Nanobody variants against a Bacillaceae DUF2624 protein

The starting design is a 124-residue nanobody that sits on a mostly helical surface of its target, a DUF2624 domain-containing protein from Bacillaceae.

Target sequence: MSTFIKELIAKKISQLSPEELLTYSKQYGFSITNAQAKTITTYLKTHHIDPFSADNRAKMLQELARITDLNTAKKAQKLFNEIVKSHGLESLFY

Starting design: EVQLVESGGRLVRTGGSLRLSCAASGFVELIIYMGWFRQAPGKEREVVAAINLEGPSTWHADFVKGRFTISRDNAKNTVYLQMNSLKPEDTAVYYCAATFEDPSRFREDVFNYWGQGTQVTVSS

Predicted complex (target, then binder):
Amino acid sequence: MSTFIKELIAKKISQLSPEELLTYSKQYGFSITNAQAKTITTYLKTHHIDPFSADNRAKMLQELARITDLNTAKKAQKLFNEIVKSHGLESLFY
Amino acid sequence: EVQLVESGGRLVRTGGSLRLSCAASGFVELIIYMGWFRQAPGKEREVVAAINLEGPSTWHADFVKGRFTISRDNAKNTVYLQMNSLKPEDTAVYYCAATFEDPSRFREDVFNYWGQGTQVTVSS
């Protein structure tokens, strides 16, 4: 059950468009450029993406810092941790 | 990347004390937790202690409670493990580990970065 749901989420992340990323990022208070959004979504499409792997998340977070900046990466890190805690999702990730 | 370098492991007698150090470099600003794990020969690696680098939280495994203390020096990007009242069963390779995450449980698979380990041997 959870493996199937995890695969659907990973697939959706790999198929994320730059336009979708820009919309969601603005919604959550990020300011990223169109060029940055294209670079981020290309990374998500071309790499082995398992958002439920701590190693994969660490690599993605470092790449986000490289594409954008450290402050953007820290903001995304805090958002992820808050979402996991507030929705009781620890068992999916940890 | 993050790089972790442990030091301080050596031979000590039962009842003795030892302090381990772990210096972090690289993308250290993204580290939320650091911890110490240990692995005795033929056994699985197990978490010993963990410390939040952004707040006051520490955690210690029950088998070391009252004997080991994790601490930090953020100016040096270094965490320590003070080990007191050492027993032969504490003999292991001790590993420093770090994560960018804020886990509710300190399992091996949530830590992304690992040192090479430092040997602690406690003799009778």

All structures and binding outcomes here are computer predictions, with nothing measured. Numbering is sequential along each chain, not by an antibody scheme.

The binder's Leu30 in CDR1 and Phe100 in CDR3 meet at target Leu61, and both hydrogen-bond through their backbones to target Gln77. Around them, binder Glu54, Glu101 and Asp102 form salt bridges with target Lys74, Arg57 and Lys85, respectively. CDR3 also gathers around the target's terminal Tyr94. Each round modifies the parent, meaning the best design so far, and every swap is in the binder.

1. The predicted affinity after swapping serine 104 to arginine roughly equals the parent's. This CDR3 serine only grazes target Glu90, while arginine rests against it. Opposite charges might be expected to help, but an exposed pair often gains little over contact with water. The parent stays.

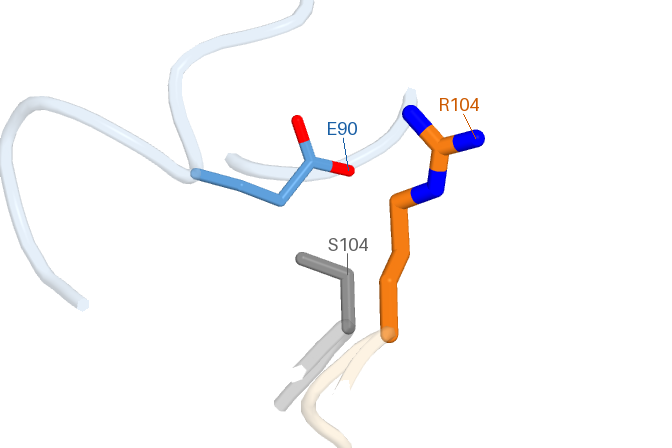
Serine 104 to arginine beside target Glu90, with the old side chain gray, the new one orange and the target blue. In every panel, a dashed line is a polar contact in that particular model; the text counts only contacts that most of the models share.

2. For isoleucine 32 to leucine with phenylalanine 100 to aspartate, the computed verdict is strongly unfavorable. In the parent, Ile32 lies against target Gln77, and Phe100 covers target Ala58, Leu61 and Gln62. The variant cannot be placed reliably and is dropped. Putting a charge on a largely nonpolar patch is a plausible cause, though neither swap is tested alone.

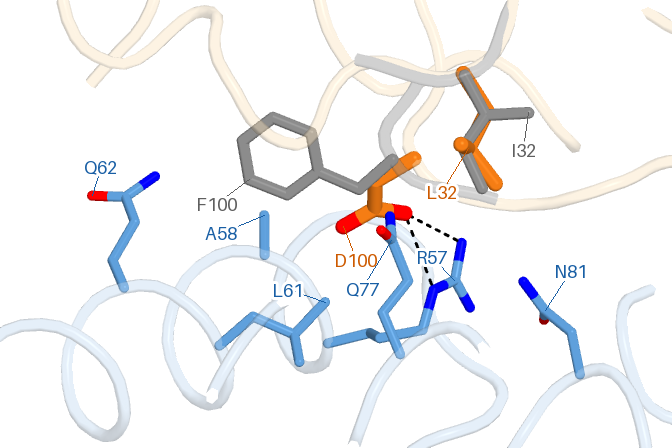
Phenylalanine 100 to aspartate and isoleucine 32 to leucine, with target Ala58, Leu61, Gln62 and Gln77.

3. Swapping arginine 107 to lysine is expected to leave the complex about as stable. This CDR3 arginine hydrogen-bonds to the backbone of target Tyr94, whereas lysine finds no lasting partner. That bond therefore seems dispensable. The parent is kept.

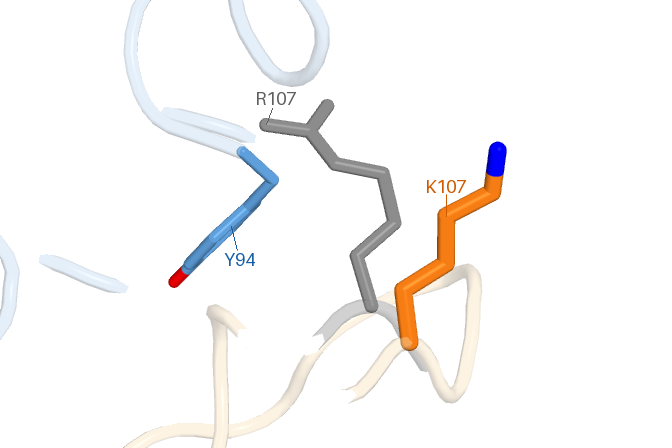
Arginine 107 to lysine, with target Tyr94.

4. With glutamate 29 to glutamine, modelled affinity is about level with the parent's. Either CDR1 residue leans on target Leu70 and bonds through its backbone to target Lys74. Neither contact needs a charge, which may explain the tie. Glutamate stays.

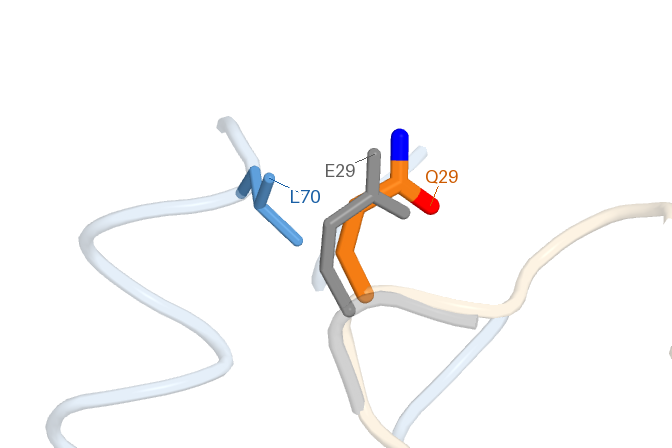
Glutamate 29 to glutamine, with target Leu70.

5. Taking phenylalanine 100 to tryptophan with tyrosine 113 to threonine, the binding prediction is much worse. Tryptophan keeps the old ring's contacts, but threonine loses the hydrogen bond to target Gln62, and binder Asn112 loses its bond to target Ala54. Extra bulk at 100 or shorter reach at 113 could be responsible. Both swaps are discarded.

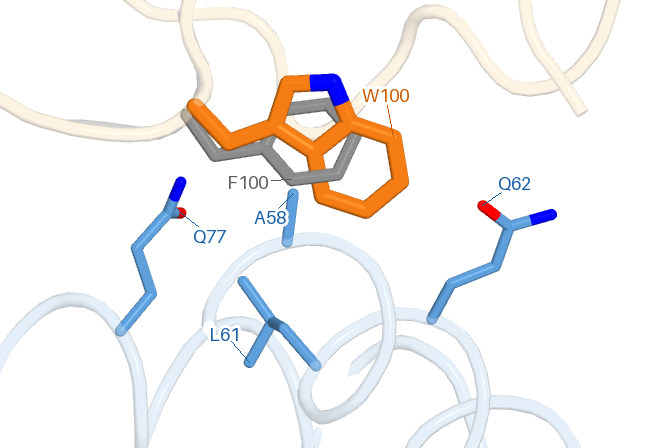
Phenylalanine 100 to tryptophan, with target Ala58, Leu61, Gln62 and Gln77.

6. Phenylalanine 100 to tryptophan with valine 110 to threonine is expected to weaken the complex greatly. The parent's Val110 offers a nonpolar surface to target Tyr94, and threonine would make it more polar. The variant has no dependable pose and is dropped. Tryptophan's presence in two large losses suggests it is too bulky, without proving it.

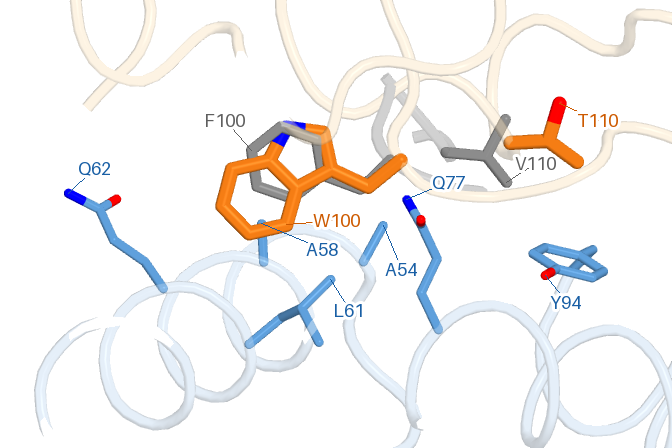
Phenylalanine 100 to tryptophan and valine 110 to threonine, with target Ala58, Leu61, Gln62 and Tyr94.

7. The computed affinity from glutamate 101 to glutamine with valine 110 to isoleucine falls far below the parent's. Both original residues touch target Tyr94, and the glutamate pairs with target Arg57. No trustworthy pose emerges, so lost charge pairing and crowding are only possible explanations. The parent stands.

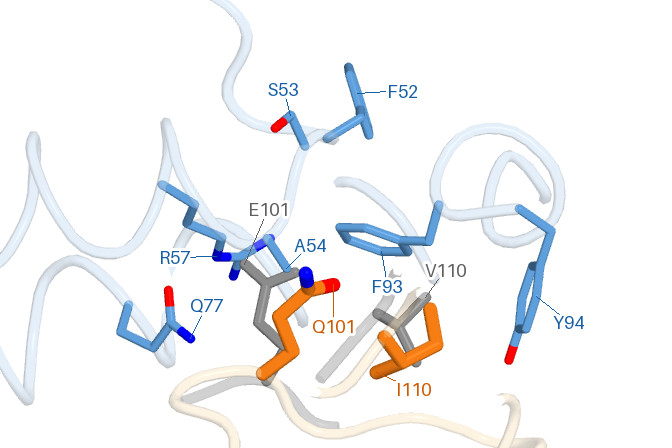
Glutamate 101 to glutamine and valine 110 to isoleucine, with target Ala54, Arg57 and Tyr94.

8. For aspartate 102 to glutamine, the predicted verdict is neutral. The salt bridge to target Lys85 and contact with target Asn81 disappear, while binder Glu1 gains a bridge to target Arg66. Either the original bridge is worth little or changes elsewhere compensate. The swap is not kept.

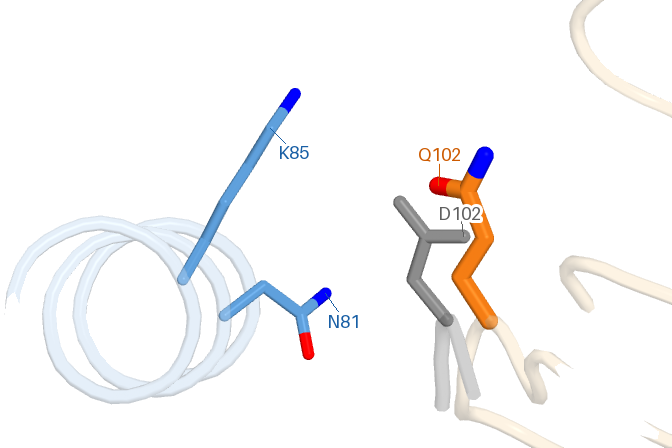
Aspartate 102 to glutamine, with target Asn81 and Lys85.

9. Aspartate 102 to isoleucine is expected to leave binding essentially unchanged. Isoleucine gives up the salt bridge and merely brushes target Asn81 and Tyr94. With polar and nonpolar replacements both tolerated, this position appears permissive. Aspartate remains.

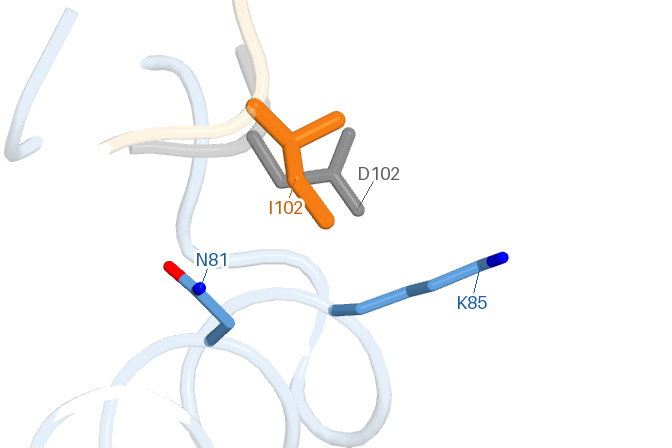
Aspartate 102 to isoleucine, with target Asn81 and Lys85.

10. The predicted affinity from phenylalanine 27 to tyrosine with aspartate 109 to arginine exceeds the parent's. In CDR1, either ring rests on target Gln62. In CDR3, aspartate hardly reaches target Ala54, whereas arginine lies against target Tyr94, and binder Ser104 gains hydrogen bonds to target Glu90. Arginine's long chain and flat, charged tip suit an aromatic neighbor, but this round alone cannot assign credit. Both swaps enter the new parent.

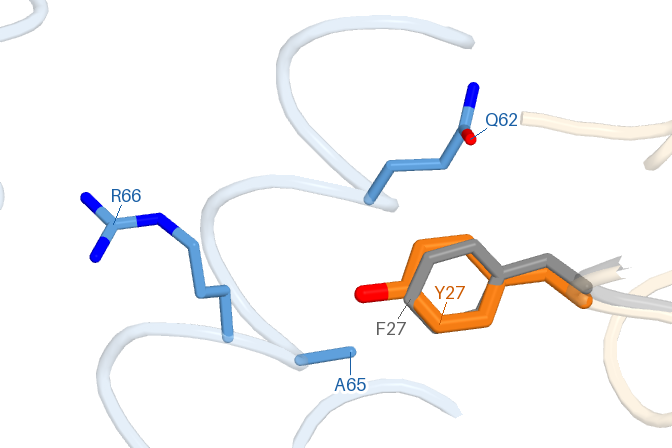
Phenylalanine 27 to tyrosine, with target Gln62, Ala65 and Arg66.

11. Looking at tyrosine 27 to phenylalanine, the modelled effect on binding is neutral. Phenylalanine keeps contact with target Gln62 and adds target Ala65. The hydroxyl seems unimportant, which points to binder Arg109 as the source of the previous gain. The parent retains tyrosine.

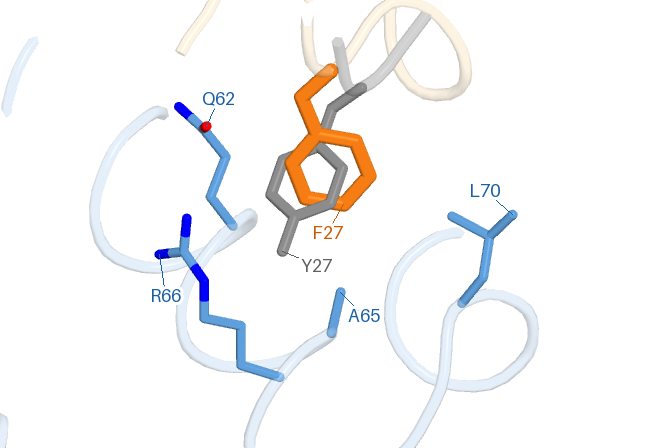
Tyrosine 27 to phenylalanine, with target Gln62, Ala65, Arg66 and Leu70.

12. Asparagine 112 to alanine is expected to strengthen the complex. Asparagine bonds to the backbone of target Ala54 and presses on target Ala58, while alanine only skims that helix. Meanwhile, binder Arg109 gains a hydrogen bond to the backbone of target Phe52. A smaller side chain may let CDR3 settle better, outweighing the lost bond. This variant becomes the parent.

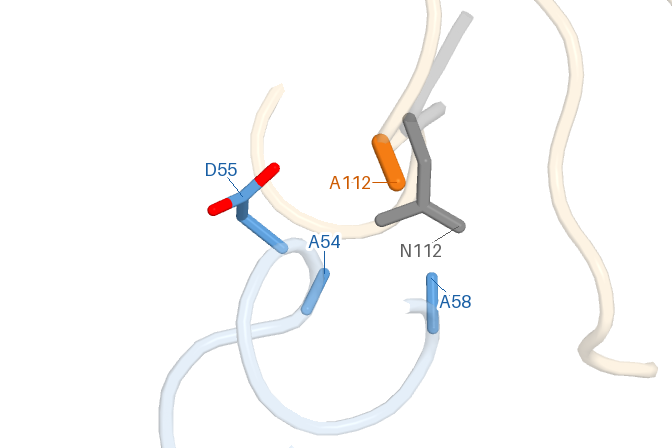
Asparagine 112 to alanine, with target Ala54, Asp55 and Ala58.

13. With phenylalanine 100 to tyrosine and arginine 107 to valine, computed affinity about matches the parent's. Tyrosine still covers target Ala58 and Leu61, although target Gln62 loses both the ring contact and its bond to binder Tyr113. Valine forfeits only a faint contact with target Tyr94. A similarly sized ring seems acceptable at 100, at least in this pairing. Neither swap is kept.

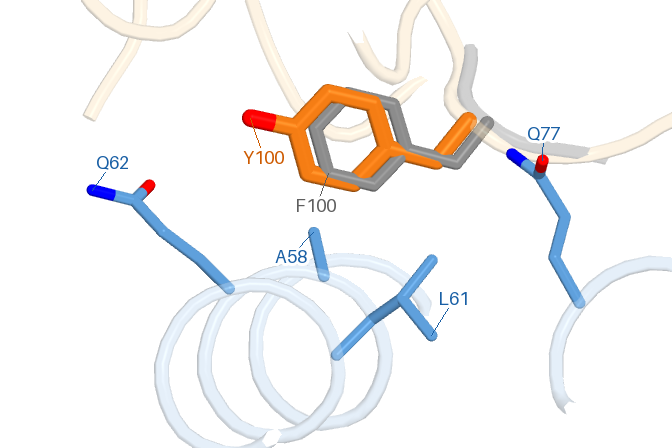
Phenylalanine 100 to tyrosine, with target Ala58, Leu61, Gln62 and Gln77.

14. For phenylalanine 100 to tyrosine with alanine 112 to asparagine, the predicted verdict is unfavorable. Tyrosine adds a hydrogen bond to target Gln62 and asparagine meets target Asp55, but binder Glu29 and Glu54 lose their bonds to target Lys74. Rounds 12 and 13 make asparagine the likelier cause. The parent holds.

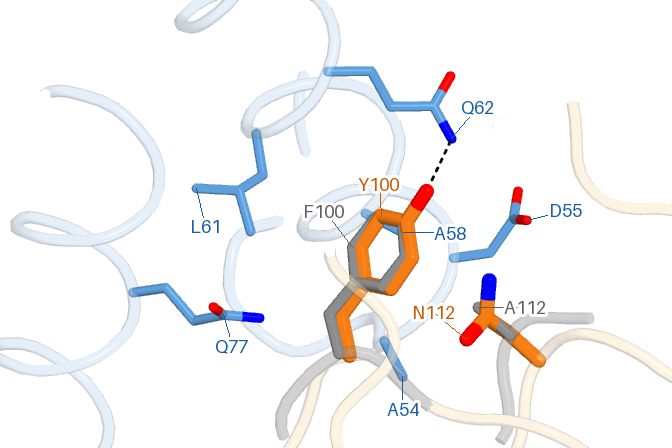
Phenylalanine 100 to tyrosine and alanine 112 to asparagine, with target Asp55, Ala58, Leu61 and Gln62.

15. The modelled affinity from tyrosine 27 to glutamine with glutamate 101 to asparagine trails the parent's by a wide margin. Glutamine still meets target Gln62, adding a hydrogen bond. The shorter, neutral asparagine trades the salt bridge with target Arg57 for a hydrogen bond and leaves target Tyr94. Binder Leu30 also loses its hold on target Leu61 and Gln77. As in round 7, removing the charge at 101 is suspect but not isolated. Both swaps are dropped.

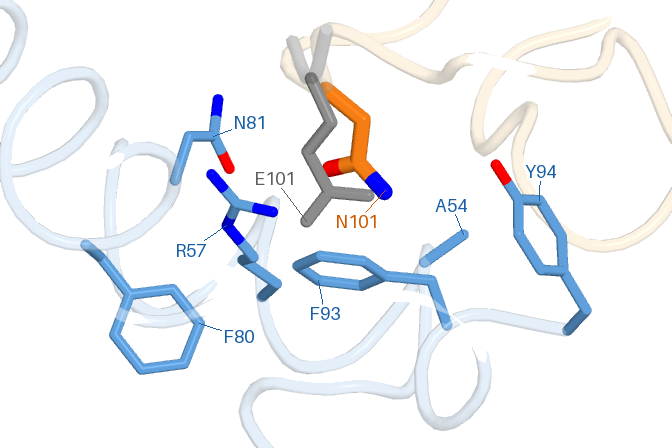
Glutamate 101 to asparagine, with target Arg57, Phe80, Phe93 and Tyr94.

16. Tyrosine 27 to phenylalanine with proline 56 to glycine is expected to tighten the complex. Phenylalanine again touches target Ala65 as well as Gln62. Neither residue at 56, in CDR2, makes lasting target contact, and binder Glu29 and Glu54 release target Lys74, so the contacts do not readily explain the gain. Since the ring swap was neutral in round 11, glycine's backbone freedom may help indirectly. Both swaps are kept.

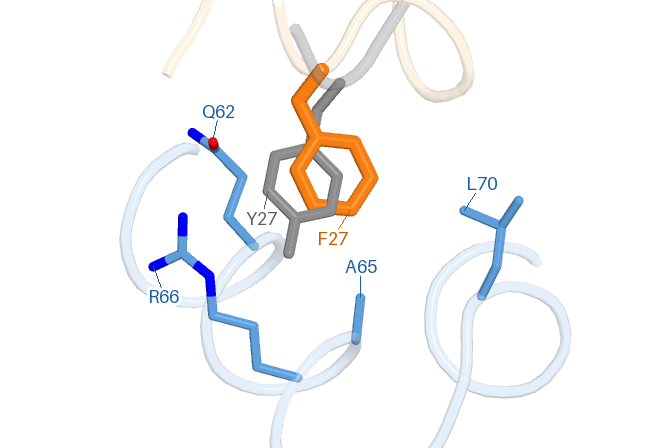
Tyrosine 27 to phenylalanine, with target Gln62, Ala65, Arg66 and Leu70.

The round 16 design is the best overall, with predicted binding far better than the start's. Its net swaps are proline 56 to glycine, aspartate 109 to arginine and asparagine 112 to alanine.

Final design: EVQLVESGGRLVRTGGSLRLSCAASGFVELIIYMGWFRQAPGKEREVVAAINLEGGSTWHADFVKGRFTISRDNAKNTVYLQMNSLKPEDTAVYYCAATFEDPSRFRERVFAYWGQGTQVTVSS

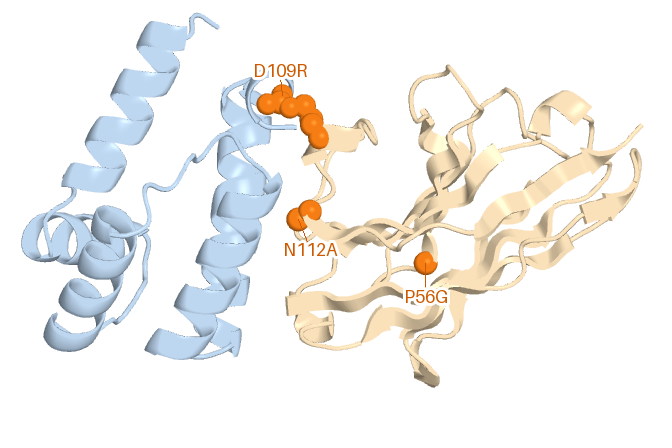
The final complex, with the target pale blue, the binder pale orange and side chains that differ from the start as orange spheres.

The predictions favor a nonpolar center over target Leu61, built from binder Leu30 and a phenylalanine, or possibly tyrosine, at 100. Beside it they favor glutamate at 101 facing target Arg57, arginine at 109 and valine at 110 against target Tyr94, and aromatic rings at 27 and 113 near target Gln62. Small residues are preferred at binder position 112 and, less certainly, 56. Binder positions 29, 102, 104 and 107 tolerate the replacements tried.

The predictions argue against asparagine at binder position 112. They also discourage aspartate or tryptophan at 100 and neutral amides at 101, although those warnings rest on paired swaps whose partners may share the blame.